Fitting a minibinder to inositol-pentakisphosphate 2-kinase

A glutamate near the start of the target chain sat at the end of a strand, just ahead of a pair of glycines. Around it lay a varied surface, with nonpolar patches, a helix bearing a histidine and a tyrosine, and many lysines and arginines. This was the site on inositol-pentakisphosphate 2-kinase from Zygosaccharomyces where a 75-residue minibinder was modelled.

Target sequence: MKVIAEGGANILIDYGDPGWLYRICKKFPESLKKCNQYTSENCQFINEEIKPFLGDLLCPMELKSIPLHRIKLIKHYFVNLDDNEAKLLKIKQLKGDSFRETLFHDHFTSIYRSSTGGILMEMKPKWLFSLLGYCRNCTHNIVKGRKINYCYKVLLTNAQHFRDIASNCNCLPMEFVEDMIQYFGESDNVLKILHDAQKELEAQQSDSVSFKEVSEKLLCCMTLRDVTCFLEWRPDLPIKVSVVDVDLKLKEKWAHWLKTHKELENCQSKVFH

Starting binder: SAFKAMVRAIMRIIKEIAVPLNEYLRERGATVTHDGEVTTDDDDDVTEEDRAINQMVSDIEIALREILVELDELL

The binder had two helices, with two short strands and an aspartate-rich loop between them. A script chose replacements one at a time, each made on the best version so far, the working design, and judged against it. All structures and binding outcomes here were computational estimates, and none was measured.

The first design made E61M in the binder's second helix. Glu61 had formed a salt bridge with the target's Lys26, but it also pressed against the like-charged Glu6, the glutamate ahead of the glycines. The result was predicted to bind more tightly and became the working design. Met61 kept the contact with Glu6 and gave up the salt bridge, so relief from repulsion probably outweighed the lost ion pair. Elsewhere, the binder's Val32 gained a backbone hydrogen bond to the target's Asn10.

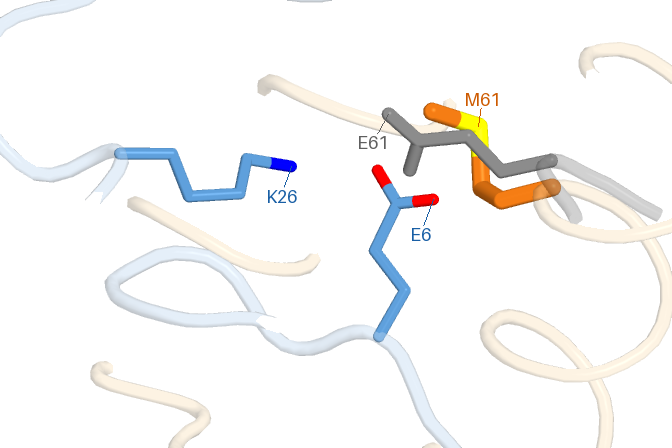
E61M beside Glu6 and Lys26, with the old side chain in gray, the new one in orange and target residues in blue. Dashes in these pictures mark polar contacts in a single prediction; only those that persist from model to model count as bonds in the text.

A30E changed the loop after the binder's first helix, where Ala30 made backbone hydrogen bonds with the target's Gly8 and Ala9. This replacement was expected to enhance affinity, and it was carried forward alongside Met61. Glu30 preserved those bonds and added a salt bridge to the target's Lys253, while the binder's Gly29 gained a backbone bond to Gly8. The likely benefit was a complementary charge added without disturbing the backbone pairing.

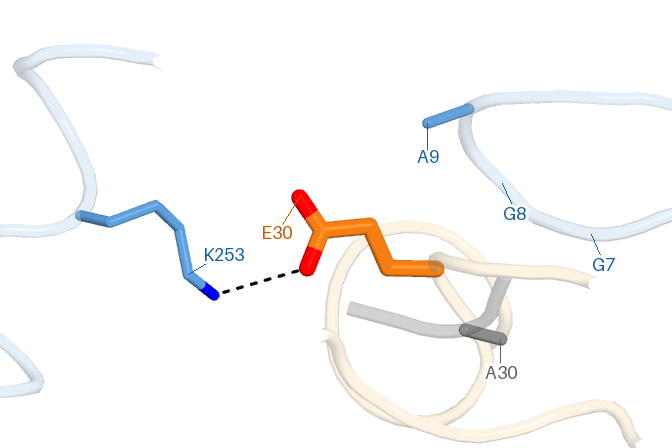
A30E with the target's Gly7, Gly8, Ala9 and Lys253.

Next came V38F in the binder's second strand, where Val38 only grazed the target's Ala5, Glu6 and Gly7. The design was predicted to bind far more weakly and was discarded. Phe38 made no better contact, and the binder's Val32 and Asp35 lost interactions with Asn10 and Lys95, respectively. The contacts at position 38 did not explain so large a drop, though the ring may have been too bulky for the binder's own fold.

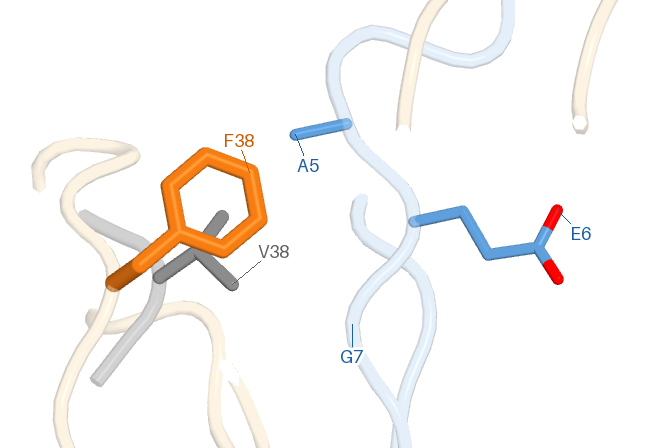
V38F near the target's Ala5, Glu6 and Gly7.

In the first helix, R26K replaced a binder arginine that rested against the target's Gly8. Predicted binding was essentially unchanged, and the working design kept arginine. The lysine only brushed Gly8, which suggested that close contact from this side chain mattered little.

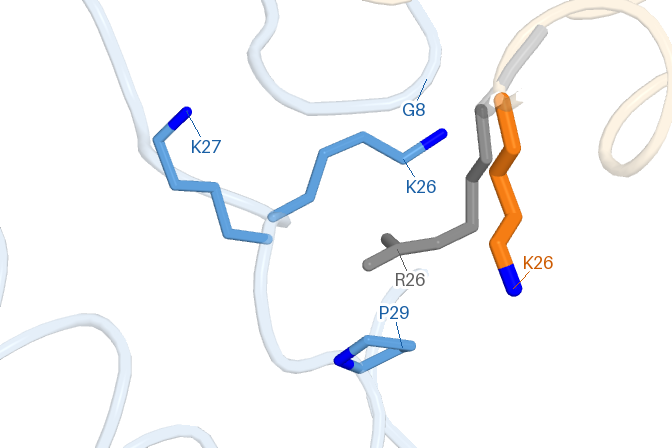
R26K with the target's Gly8, Lys26, Lys27 and Pro29.

D35L altered the loop between the binder's strands. Asp35 had paired with the target's Lys95 while lying against the like-charged Glu122. Affinity was expected to stay about the same, so the replacement was not adopted. Leu35 nestled against Lys95, Tyr112 and Phe230 of the target. Nonpolar contact and the removal of a repulsion plausibly made up for the missing salt bridge.

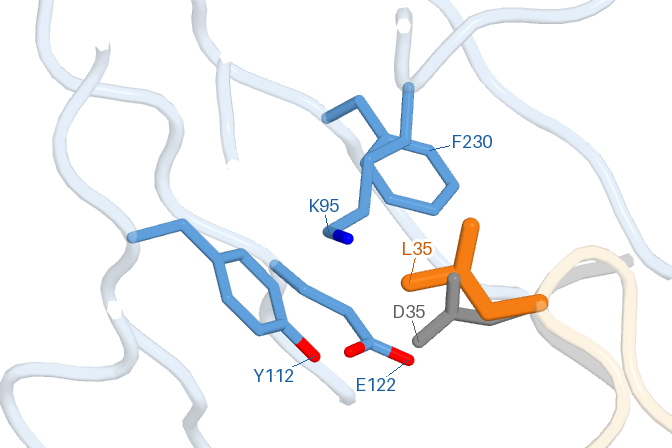
D35L among the target's Lys95, Tyr112, Glu122 and Phe230.

Ser58, in the binder's second helix, formed a hydrogen bond to the backbone of the target's Glu6. Replacing it, in S58N, was predicted to impair binding, and serine stayed. Asn58 lost that bond and the binder shifted its pose, gaining contacts around the target's Lys75 and Asn80 but losing those at Gly7, Gly8 and Lys253. The longer side chain probably could not fit where the small hydroxyl had reached the backbone.

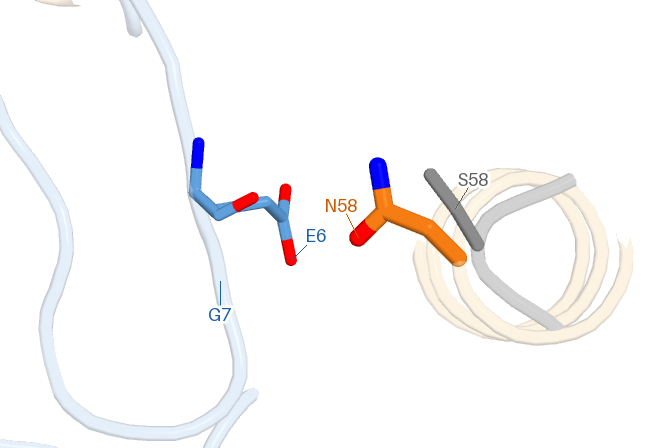
S58N near the target's Glu6 and Gly7, with the old binder laid onto the new pose.

L25A shortened a leucine of the binder's first helix that lay against the target's Gly7. A large reduction in affinity was expected, and the design was set aside. Ala25 scarcely reached Gly7 or Gly8, and both the Gly29 backbone bond and the Glu30 salt bridge disappeared. Glycine leaves the backbone exposed, so leucine had probably supplied the bulk to cover it and steady the neighboring binder loop.

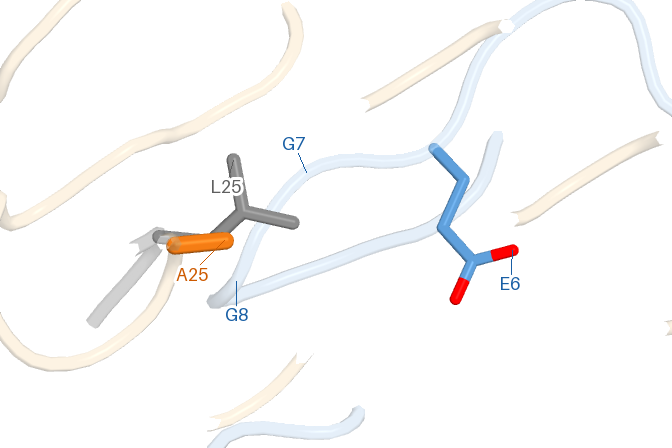
L25A beside the target's Glu6, Gly7 and Gly8.

D35R returned to the binder aspartate that sat by the target's Lys95 and Glu122. This design was predicted to bind much more weakly, leaving Asp35 in place. Arg35 formed no salt bridge with Glu122 and made only glancing contact with Lys95, while the binder's Gly29, Glu30 and Val32 all lost bonds to the target. Since leucine had been tolerated, the likely trouble was a long, positive side chain near Lys95 rather than the loss of the acid.

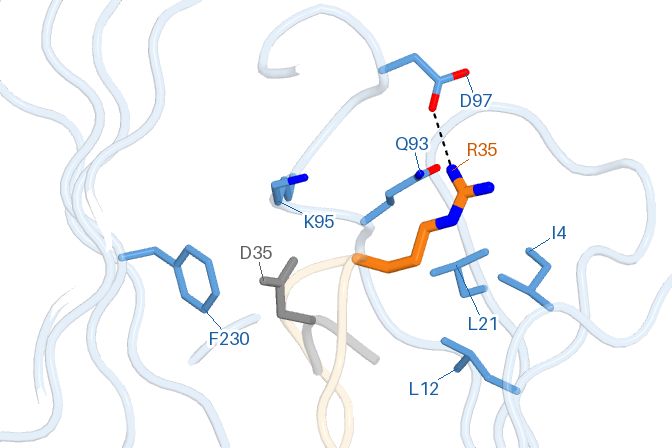
D35R with surrounding target residues, including Leu12, Leu21, Gln93, Lys95 and Phe230.

With G29Q, a side chain was added to the binder's loop glycine, whose backbone bonded to the target's Gly8. The replacement was predicted to impair binding severely and was dropped. Gln29 lay against the target's Lys253 and hydrogen bonded to it, but the bond to Gly8 was gone, as was Glu30's salt bridge to that same lysine. The turn may have needed a backbone shape that glycine adopts most easily, and glutamine may also have displaced Glu30 from its partner.

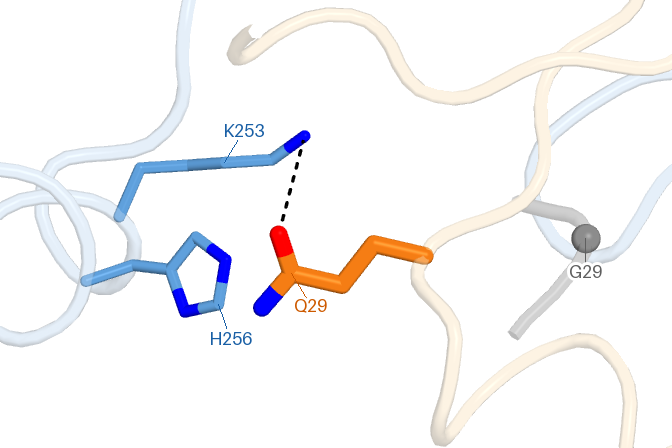
G29Q with the target's Lys253 and His256, the old binder laid onto the new pose.

D41E lengthened a residue in the binder's acidic loop. Asp41 touched the target's Lys249 and Lys253, forming a salt bridge with the former, and lay near the like-charged Asp226. No clear change in affinity was expected, and the working design stood. Glu41 kept the bridge to Lys249 and reached the target's Lys27 as well. Such exposed ion pairs compete with water, which may be why the new one brought no gain.

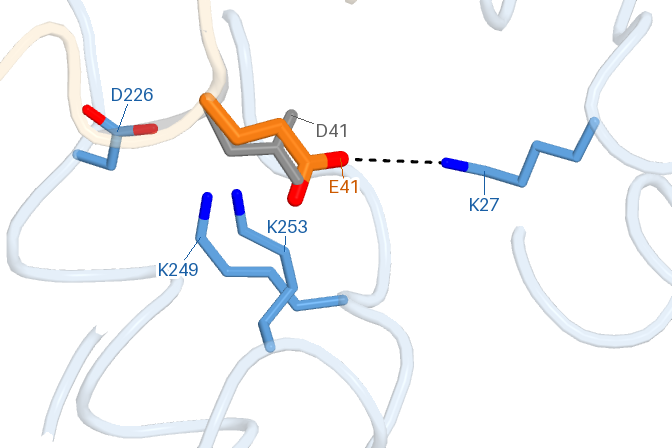
D41E among the target's Lys27, Asp226, Lys249 and Lys253.

Back in the second helix, R65L replaced a binder arginine that formed a salt bridge with the target's Glu6, hydrogen bonded to the backbone of His76 and leaned on Tyr77, although it lay near the positive Lys26. The design was predicted to bind far more weakly and went no further. Leu65 still touched His76 and Tyr77 but could make neither polar bond, and the binder's Gly29 and Glu30 lost bonds too. Arginine's reach and charged tip had probably tied the target's strand and helix to the binder in a way nonpolar contact could not.

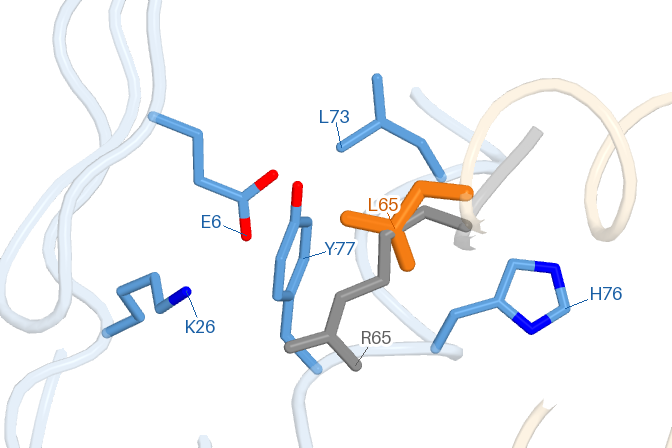
R65L with the target's Glu6, Lys26, Leu73, His76 and Tyr77.

V38A put a smaller residue in place of the binder valine that skimmed the target's Ala5, Glu6 and Gly7. It was expected to reduce affinity sharply, so valine remained. Ala38 had no consistent contact with the target, and the binder's Gly29, Glu30 and Val32 lost bonds to it. With both larger and smaller side chains faring badly, valine's role was likely structural: its branched shape suits a strand and may have held this part of the binder in position.

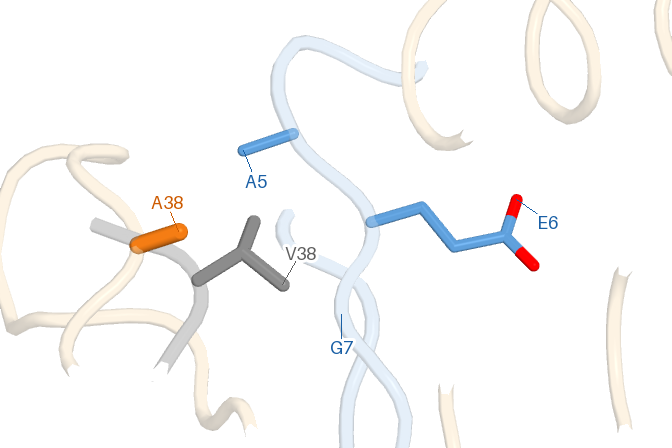
V38A near the target's Ala5, Glu6 and Gly7.

D41S removed the charge from the binder aspartate lying by the target's Lys249, Lys253 and Asp226. The design was predicted to bind about as tightly as before and was not kept. Ser41 hydrogen bonded to Lys253 and, through its backbone, to Lys249, while the binder's Asp42 picked up a salt bridge to Lys253. The loop apparently had enough acidic residues to compensate, consistent with its indifference to glutamate here.

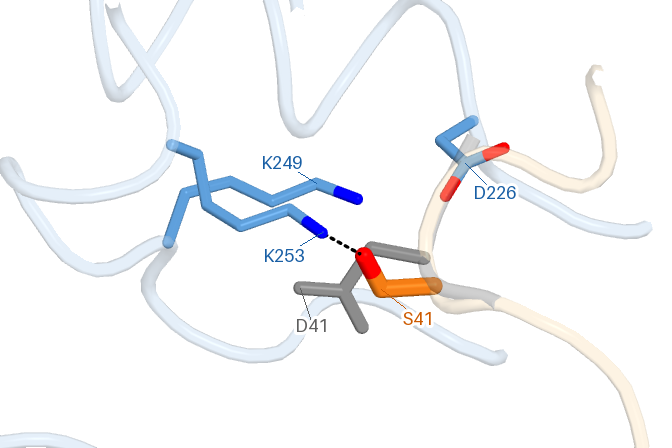
D41S with the target's Asp226, Lys249 and Lys253.

M61N revisited the binder methionine resting on the target's Glu6. Weaker binding was predicted, and methionine was retained. The shorter, polar Asn61 hardly reached Glu6. Taken with the original glutamate, this suggested that removing the negative charge was only part of methionine's advantage, and that its long nonpolar side chain also helped.

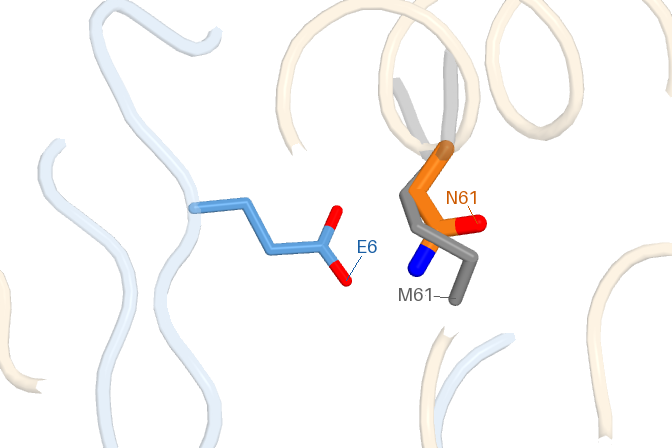
M61N beside the target's Glu6.

E48D shortened a glutamate early in the binder's second helix that hydrogen bonded to the target's His105. Affinity was expected to be much the same, and the working design was left alone. Asp48 made no lasting contact with the target, so that peripheral hydrogen bond probably contributed little.

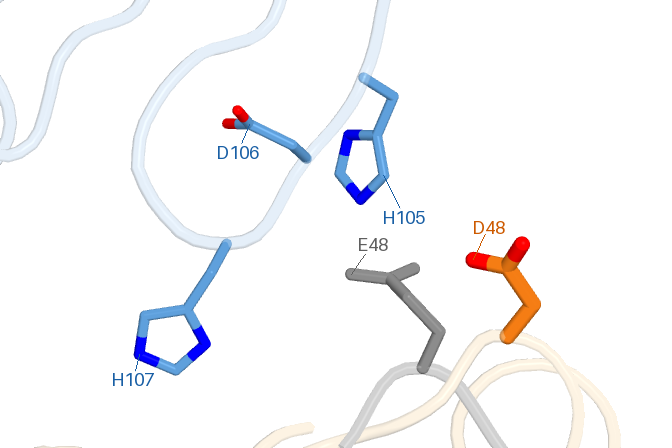
E48D near the target's His105, Asp106 and His107.

The best design overall carried E61M and A30E. It was predicted to bind far more tightly than the starting binder, and its interface was modelled with confidence.

Final binder: SAFKAMVRAIMRIIKEIAVPLNEYLRERGETVTHDGEVTTDDDDDVTEEDRAINQMVSDIMIALREILVELDELL

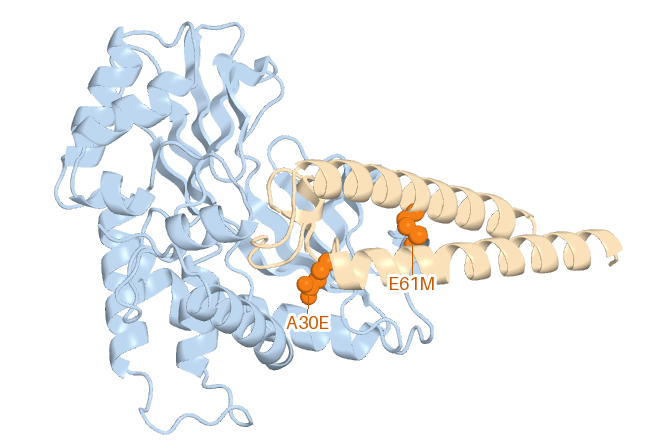
The whole final complex, with the target in pale blue, the binder in pale orange and the side chains that differ from the start as orange spheres.

The predictions favored a binder fitted closely around the target's stretch from Glu6 to Ala9. On one side, that meant a bulky nonpolar Leu25 over Gly7, a glycine at position 29 pairing with Gly8, and an acidic Glu30 reaching Lys253. On the other, it meant a small hydroxyl at 58 for the Glu6 backbone, a long uncharged side chain at 61, and Arg65 spanning Glu6, His76 and Tyr77. A medium-sized, branched Val38 appeared to support this arrangement. The binder's Val32 and His34, the rest of its acidic loop and the end of its second helix also contacted the target, but their importance went untested.

Binder positions 26, 41 and 48 accepted the replacements tried, and position 35 took either aspartate or leucine. The changes to avoid, by these predictions, were an acid or a short polar residue at 61, arginine at 35, a larger side chain at 29 or 58, a smaller one at 25, a change of size at 38, and a purely nonpolar residue at 65.